A binder for this site on the bacterial HigA family addiction module antidote protein has to satisfy two kinds of chemistry at once. The target's helices and N-terminal loop expose leucine, isoleucine and phenylalanine side chains among acidic and other polar groups, and covering the former risks cutting the latter off from water.

The target sequence is: MEKLRNITPGEILLEEFLIPLEISQYRLSKDLEIPQTRVSEIIKGNRRISADTAVRLSAYFGNSAKFWLGLQDDYDIENEMSEKSNEVKRIIRIRKVKEKIKTANDEIF

The starting binder is a 115-residue nanobody (VHH): QLQLVESGGGLVQAGGSMRLSCAASRNIGIFWIGWHRQAPGKQRELVAKILFSLALYLDSVKGRFTISRDNTKNTVYLQMNSLKVEDTAVYYCAARDRFSGSDYWGQGTQVTVSS

A model of the two together, with the target as the first chain:
């Protein structure tokens, strides 16, 4: 069964910011004062948006650094949940068992 | 709480077209919104999803289906062209807040493609 991939923060940067504003990756790298390879790797999805890059992007576009970091965090969480779904389910089961033990003890008192 | 209401389903002949709508009760700016489908006896599958203007599609529907959104109406559309009998399913609109991870589901609309 086919499975949709996750959209990267770099795709959002390219498609929602650079293309509509007619800003090249080269121009962005110069204006942000970061290497062009960092910009291209982020756009290709091969590099995370760091806090340093997020601050520079937010200053440049006039939004918050948390906007950019949030895109990165959501992408990372989605990928981890997909890869580690069984591990997460086991951890949830452990918490639910402990909650039942606590409830039973509370009813004794 | 976000509420989603699907509409636009029905019966259509193979090769035909149909547009599904998903109306949201409030602003959908930061939500992933997607269309899932479930054919009889099969598992529910994500068919297309959109965030902002970026859309992704299952390979089996790419080129035939288009997801789009109208932010002024808080509505997401699924335009389905060149429909095949295997596209027959109940179609569900679903949304996820990108930051909280909360999921919201519509009740579904039936799409039936006859040969």
């Amino acid at each position: 069964m086919e499975k949709l991939r996750n959209i990267t923060p770099g795709e959002i940067l390219l498609e929602e910011f650079l293309i509509p504003l007619e800003i090249s990756q080269y121009r962005l790298s110069k204006d942000l004062e970061i290497p062009q390879t960092r910009v291209s790797e982020i756009i290709k999805g091969n590099r995370r948006i760091s806090a340093d890059t997020a601050v520079r992007l937010s200053a440049y576009f006039g939004n918050s650094a948390k906007f950019w970091l949030g895109l990165q965090d959501d992408y990372d969480i989605e990928n981890e949940m997909s890869e580690k779904s069984n591990e997460v389910k086991r951890i949830i089961r452990i918490r639910k068992v402990k909650e039942k033990i606590k409830t039973a003890n509370d009813e004794i008192f | 709480q976000l509420q989603l209401v699907e509409s636009g389903g029905g019966l259509v002949q193979a090769g035909g077209s149909m547009r599904l709508s998903c109306a949201a009760s409030r602003n959908i700016g930061i939500f992933w919104i997607g269309w899932h489908r479930q054919a009889p006896g099969k598992q529910r599958e994500l068919v297309a999803k959109i965030l902002f203007s970026l859309a992704l599609y299952l390979d089996s529907v790419k080129g035939r289906f288009t997801i789009s959104r109208d932010n002024t109406k808080n509505t997401v559309y699924l335009q389905m062209n060149s429909l095949k009998v295997e596209d027959t399913a109940v179609y569900y609109c679903a949304a996820r807040d990108r930051f909280s991870g909360s999921d919201y589901w519509g009740q579904g609309t039936q799409v039936t493609v006859s040969s």

Every structure and every effect on binding described here is computed rather than measured. Numbering runs sequentially along each chain and follows no antibody scheme. Each candidate is made from, and compared with, the best design so far, called the template.

The first candidate carries L56W in CDR2, where the leucine rests against target R5 and I7. The edit is predicted to destabilize the complex and is dropped. No reliable binding geometry emerges, so it is only a guess that the indole is too large for this spot.

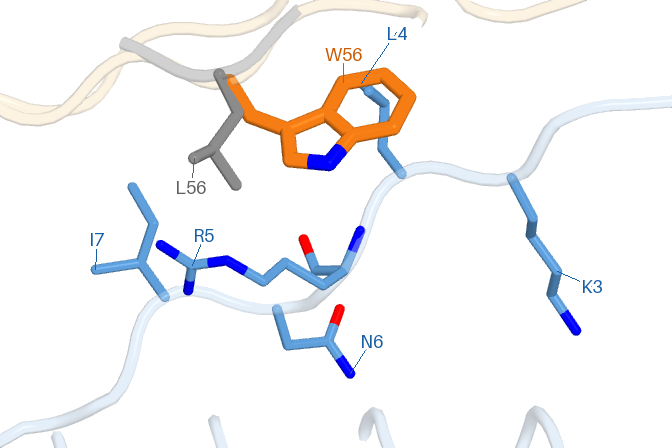
L56W is laid onto the template's pose beside target R5 and I7, with the old side chain gray, the new one orange and target residues blue. Only one of the repeated predictions is pictured each time, with dashes for its possible hydrogen bonds; some don't hold up in repeat predictions, and the text doesn't count them.

L54F and F99Y come together. L54 in CDR2 touches target I7, E11, I12 and E15, while F99 in CDR3 has no consistent partner. Predicted affinity comes out behind the template's. The candidate cannot be placed with confidence, and neither edit can be singled out.

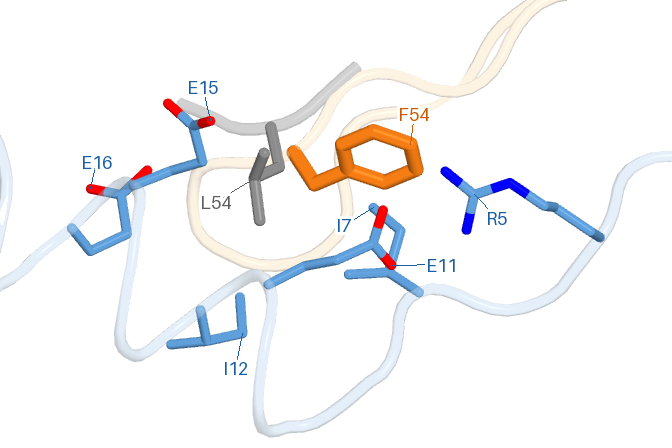
L54F is overlaid on the template's pose near target I7, E11, I12 and E15.

L58A and F99G trim two side chains, a CDR2 leucine lying against target E2 and L4, and the unengaged phenylalanine. The computed result is probably no real difference in affinity, and the template stays. The pose is uncertain, but neither large side chain seems essential in this background.

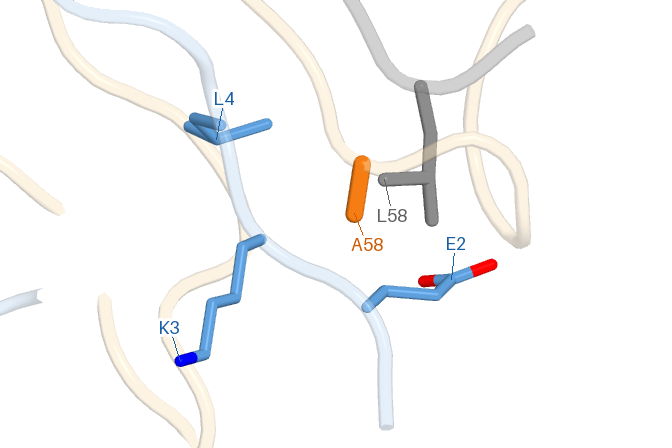
L58A is shown with target E2, K3 and L4.

L54F returns with Y57W, replacing the leucine over target I7, E11, I12 and E15 and a tyrosine that only grazes target L4. The pair destabilizes the modelled complex. There is no trustworthy pose to explain why. Suspicion falls on L54F, common to two losses, although it is never tested alone.

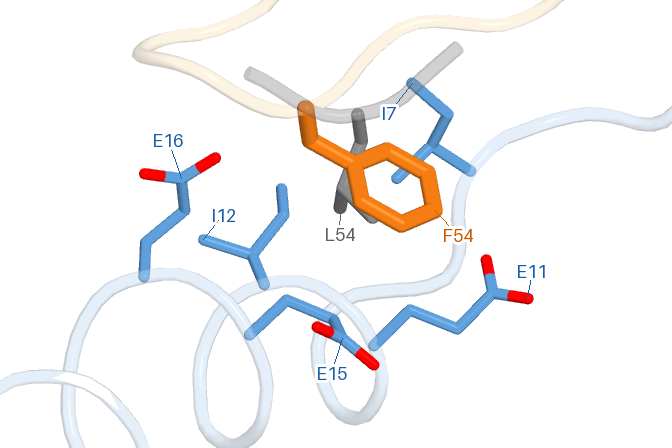
L54F is shown among target I7, E11, I12, E15 and E16.

A55P and F99S alter positions in CDR2 and CDR3 that make no lasting contact with the target. Set against the template, the candidate falls behind in predicted affinity. Its placement is unresolved. Proline may restrict the CDR2 backbone unfavorably, but its effect cannot be separated from the serine's.

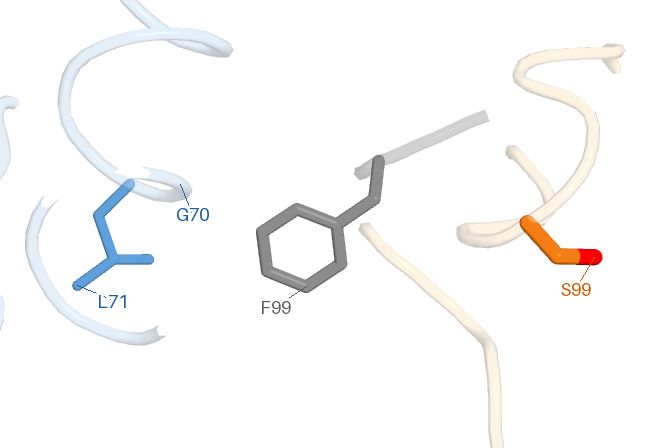
F99S is laid onto the template's pose near target G70 and L71.

L56F with F99S changes the leucine on target R5 and I7 along with the unpartnered phenylalanine. The prediction reads as a probable loss in affinity, again without a dependable pose. Both aromatic replacements at binder position 56 appear in losing candidates, which suggests that leucine fits better there, though the second edit clouds this case.

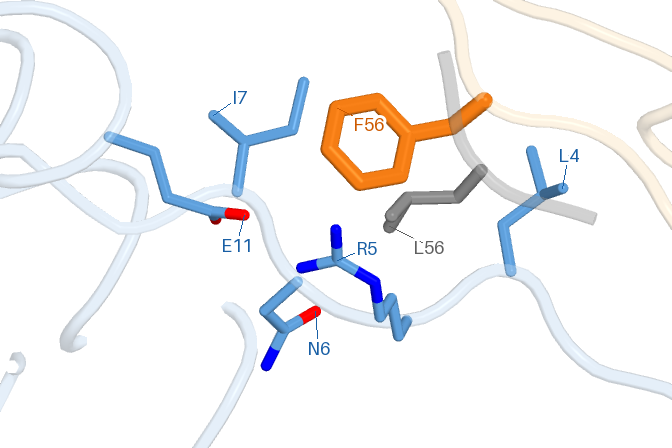
L56F is shown beside target R5, N6 and I7.

R98I removes a CDR3 arginine that lies against target D74 and forms a salt bridge with it. The edit is predicted to stabilize the complex greatly, and this candidate becomes the template. I98 contacts target L71 and D74, while binder R96 takes up the salt bridge to D74. The likely benefit is a division of labor: a nonpolar side chain covers the target's leucine, and the acid still has a positive partner.

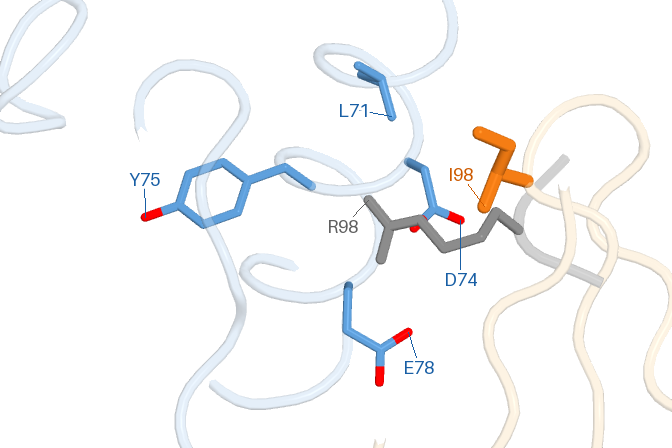
R98I is shown with target L71, D74, Y75 and E78.

L58F enlarges a leucine that now touches target E2, K3 and L4. Its computed affinity comes out behind the template's. The phenylalanine keeps E2 and L4 but not K3, and binder S60 loses its backbone hydrogen bond to target E2. The ring may push this stretch of the binder out of alignment with the target's N-terminus.

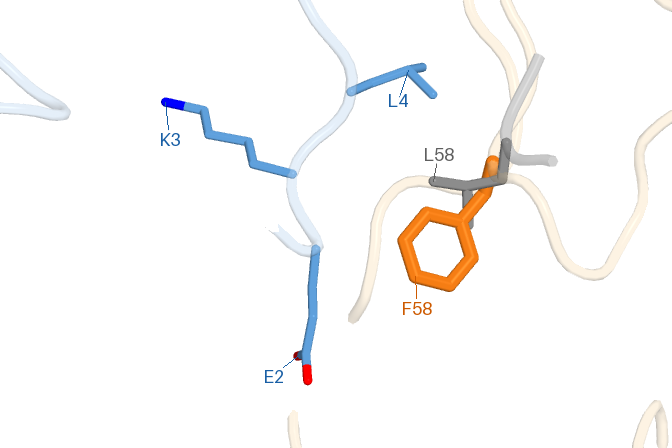
L58F is shown against target E2, K3 and L4.

L58V shortens the same leucine on target E2, K3 and L4. There is probably no real change in predicted affinity, so L58 stays. Valine also gives up K3, while binder E45 gains contact with target M1 and approaches the like charge of target E2. The S60 backbone bond survives, which suggests that it matters more than touching K3.

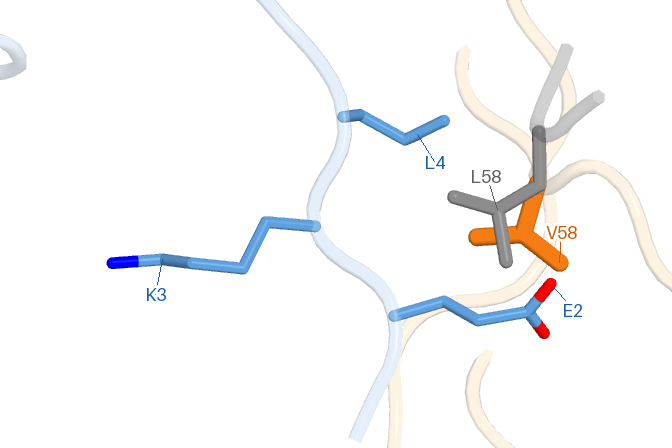
L58V is shown against target E2, K3 and L4.

S53Y replaces a CDR2 serine that holds target E16 through both a backbone and a side-chain hydrogen bond. The edit is expected to destabilize the complex. Tyrosine retains only the backbone bond, presumably because its hydroxyl sits too far out on a rigid ring to meet the carboxylate.

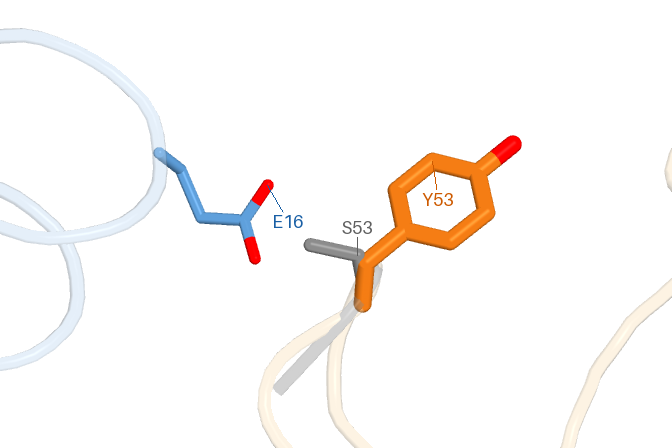
S53Y is shown with target E16.

I30E and W32F both fall in CDR1. I30 has no regular partner, whereas W32 touches target I7 and hydrogen-bonds to target D74. Predicted affinity comes out ahead, and both edits enter the template. F32 lies on target L71 and D74, and E30 just brushes target F67. Nearby, binder K49 trades a hydrogen bond to target N6 for contact with I7, binder I98 shifts from target D74 to G70, and binder L54 leaves target E15. The smaller ring may let the nonpolar surfaces settle together, but the credit belongs to the pair.

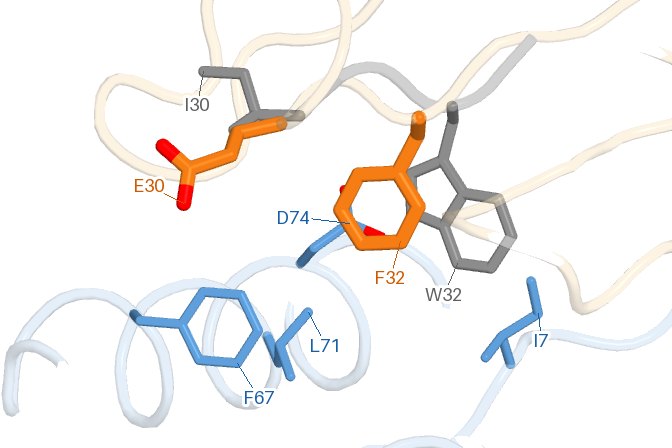
W32F and I30E are shown with target I7, F67, L71 and D74.

I98R and S102P change the isoleucine covering target F67, G70 and L71, and a CDR3 serine with no stable contact. The prediction points to a large loss in affinity. R98 touches F67 and L71, hydrogen-bonds to the F67 backbone and pairs with target D74, while binder R96 loses its own bridge to that acid. P102 stays unengaged. Proline may contribute, but the result mirrors R98I and suggests that arginine here displaces a useful charge pair while giving poorer nonpolar cover.

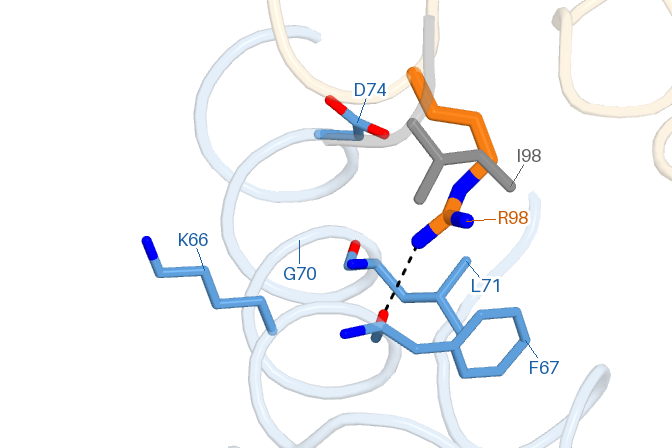
I98R is shown with target F67, G70, L71 and D74.

F52R puts a charge in place of the CDR2 ring that sits on target I12, E16 and F67. The modelled complex is less stable for it. Arginine still reaches E16 and F67, but it loses I12 and forms no salt bridge. Added contacts from binder E30 to target F67 and binder F32 to target I7 do not compensate. This spot appears to need hydrophobic bulk despite the neighboring acid.

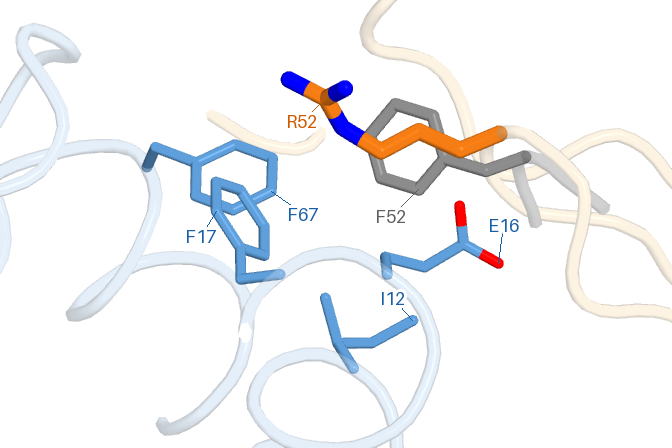
F52R is shown among target I12, E16, F17 and F67.

Y57V and F99S replace a tyrosine that skims target L4 and a phenylalanine that by now rests on target K66 and F67. The candidate comes out ahead in computed affinity and becomes the template. V57 remains marginal, whereas S99 keeps K66 and hydrogen-bonds to target S64 and the F67 backbone. Binder E30 now bonds to target N63 and settles on F67, and binder F32 exchanges target D74 for I7. The new polar network is a plausible cause, although the valine may share in it. F99S also appears in two earlier losses, so its value may depend on its surroundings.

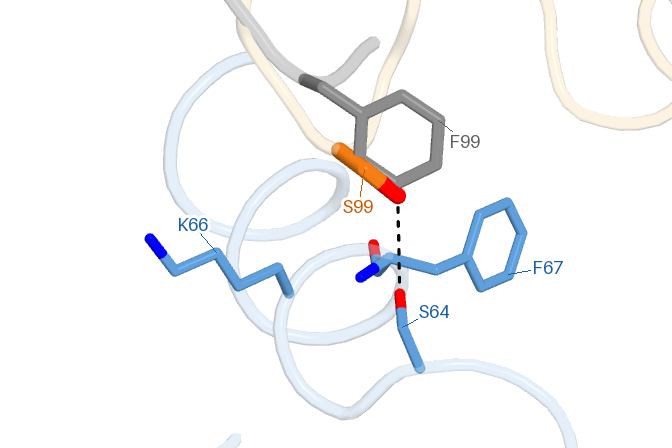
F99S is shown with target S64, K66 and F67.

E30I and S53R remove the glutamate that engages target N63 and F67, and the serine bonded twice to target E16. The computed outcome is probably a large loss in affinity. R53 keeps the backbone bond and makes a salt bridge with E16, but I30 has no bond to N63 and scarcely reaches F67. Binder S99 loses both its hydrogen bonds and binder F52 leaves target F17, although binder K49 gains polar links to target R5 and E78. Disruption of the network around E30 and S99 seems the likeliest cost.

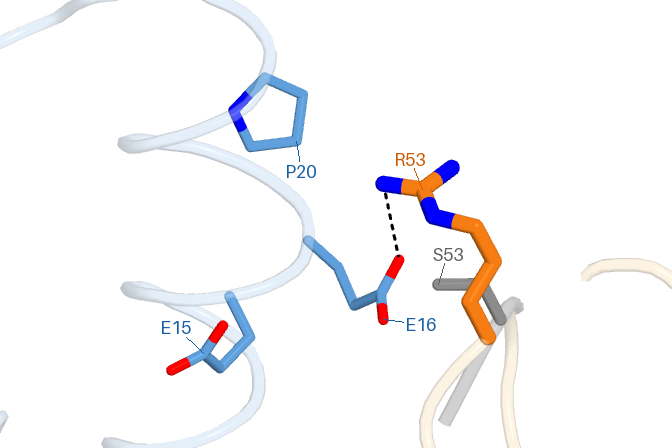
S53R is shown near target E15, E16 and P20.

S53R alone replaces the same serine on target E16. It leaves the predicted stability of the complex about unchanged, and S53 stays. Arginine preserves the backbone bond, lies along E16 and forms a salt bridge with it. Unlike tyrosine, it supplies a substitute polar interaction, which may explain the tolerance. The comparison also implicates E30I in the preceding loss.

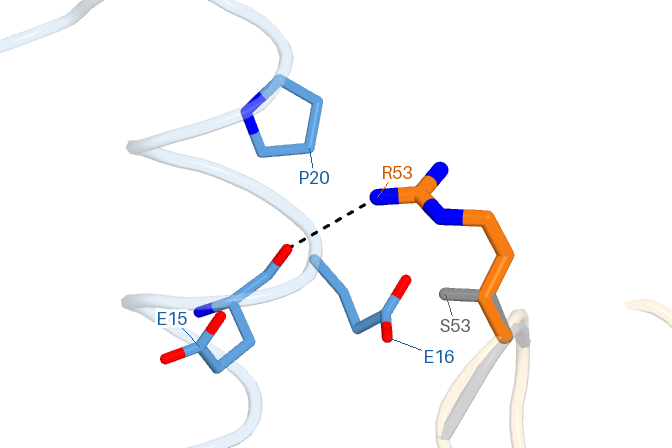
S53R is shown as a single edit with target E15, E16 and P20.

L54Y and R96L change a leucine that touches target I7 and E11, with a backbone bond to E16, and the arginine paired with target D74. Predicted affinity comes out even, so neither is kept. Y54 retains the leucine's contacts, adds target I12, E15 and E16 to its packing, and hydrogen-bonds to target R5 and E11. L96 touches D74 but cannot pair with its charge, and binder F52 loses target I12. A gain at one position may cancel a loss at the other, or both edits may be nearly neutral.

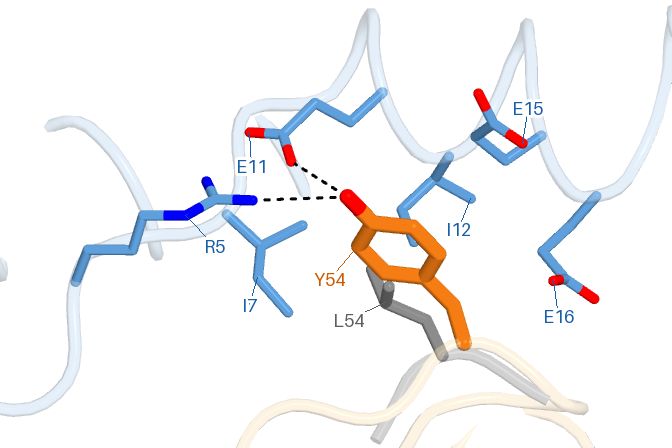
L54Y is shown with target R5, I7, E11, I12, E15 and E16.

K49L swaps out a CDR2 lysine lying across target L4 and I7. The prediction suggests no real difference in affinity, and the lysine remains. Leucine keeps only L4, while binder R96 packs more closely on target D74 and binder L54 loses target E11. The lysine's charge apparently adds little in this template.

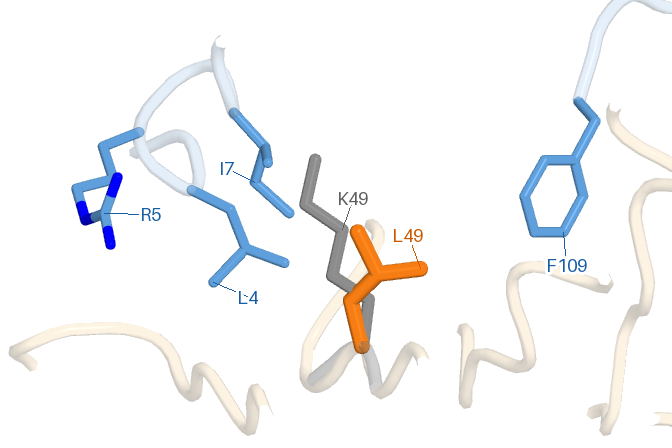
K49L is shown with target L4, R5, I7 and F109.

E30I and S99F replace the glutamate on target N63 and F67, and the serine that engages target S64, K66 and the F67 backbone. Together they are predicted to destabilize the complex. I30 finds no steady partner, and F99 covers target K66, F67 and G70 without hydrogen bonds. Binder F32, F52 and I98 lose target L71, F17 and F67 respectively, though binder K49 gains bonds to target R5 and N6. The two polar residues may therefore help to position the hydrophobic contacts around them.

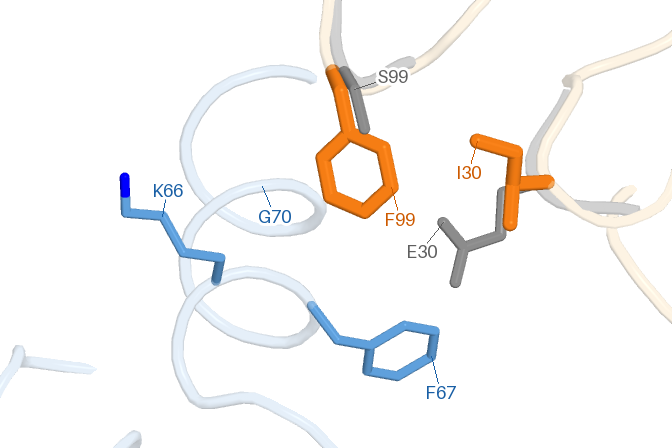
S99F and E30I are shown near target K66, F67 and G70, with the template laid onto the candidate's pose.

The best design overall is the template carrying I30E, W32F, Y57V, R98I and F99S. It ranks far above the start in predicted binding, and its interface is modelled with confidence.

Its sequence is: QLQLVESGGGLVQAGGSMRLSCAASRNIGEFFIGWHRQAPGKQRELVAKILFSLALVLDSVKGRFTISRDNTKNTVYLQMNSLKVEDTAVYYCAARDISSGSDYWGQGTQVTVSS

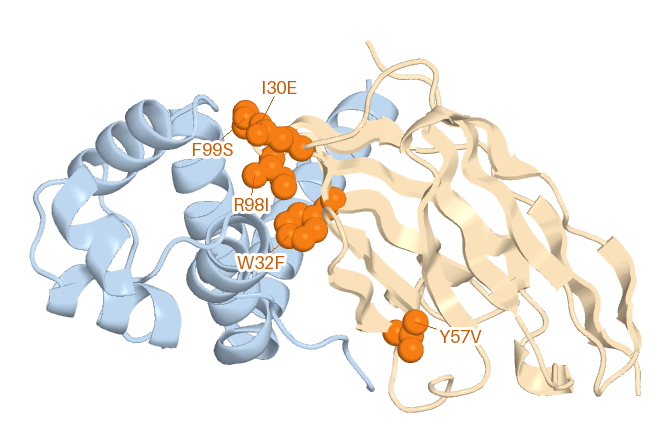
The whole final complex has the target in pale blue, the binder in pale orange and the side chains that differ from the start as orange spheres.

Against this target, the predictions favor a hydrophobic center with well-matched polar groups around it. Binder F32, F52 and I98 together cover target I7, I12, F17, F67, G70 and L71. Isoleucine at 98 has the clearest individual support, and it leaves binder R96 to pair with target D74. At the edges, the favored arrangement has binder E30 bonded to target N63, binder S99 bonded to target S64 and the F67 backbone, and a side chain at 53, serine or arginine, that engages target E16.

Along the target's N-terminal stretch, the predictions favor leucine at binder position 56 and a modest aliphatic residue at 58, with the backbone bonds from binder D59 and S60 to target E2 intact. Binder position 49 accepts lysine or leucine, and the evidence on aromatics at 54 is mixed. The binder choices to avoid are arginine at 52 or 98, tyrosine at 53, aromatic rings at 56 or 58, and hydrophobic replacements that break up the hydrogen bonds at 30 and 99.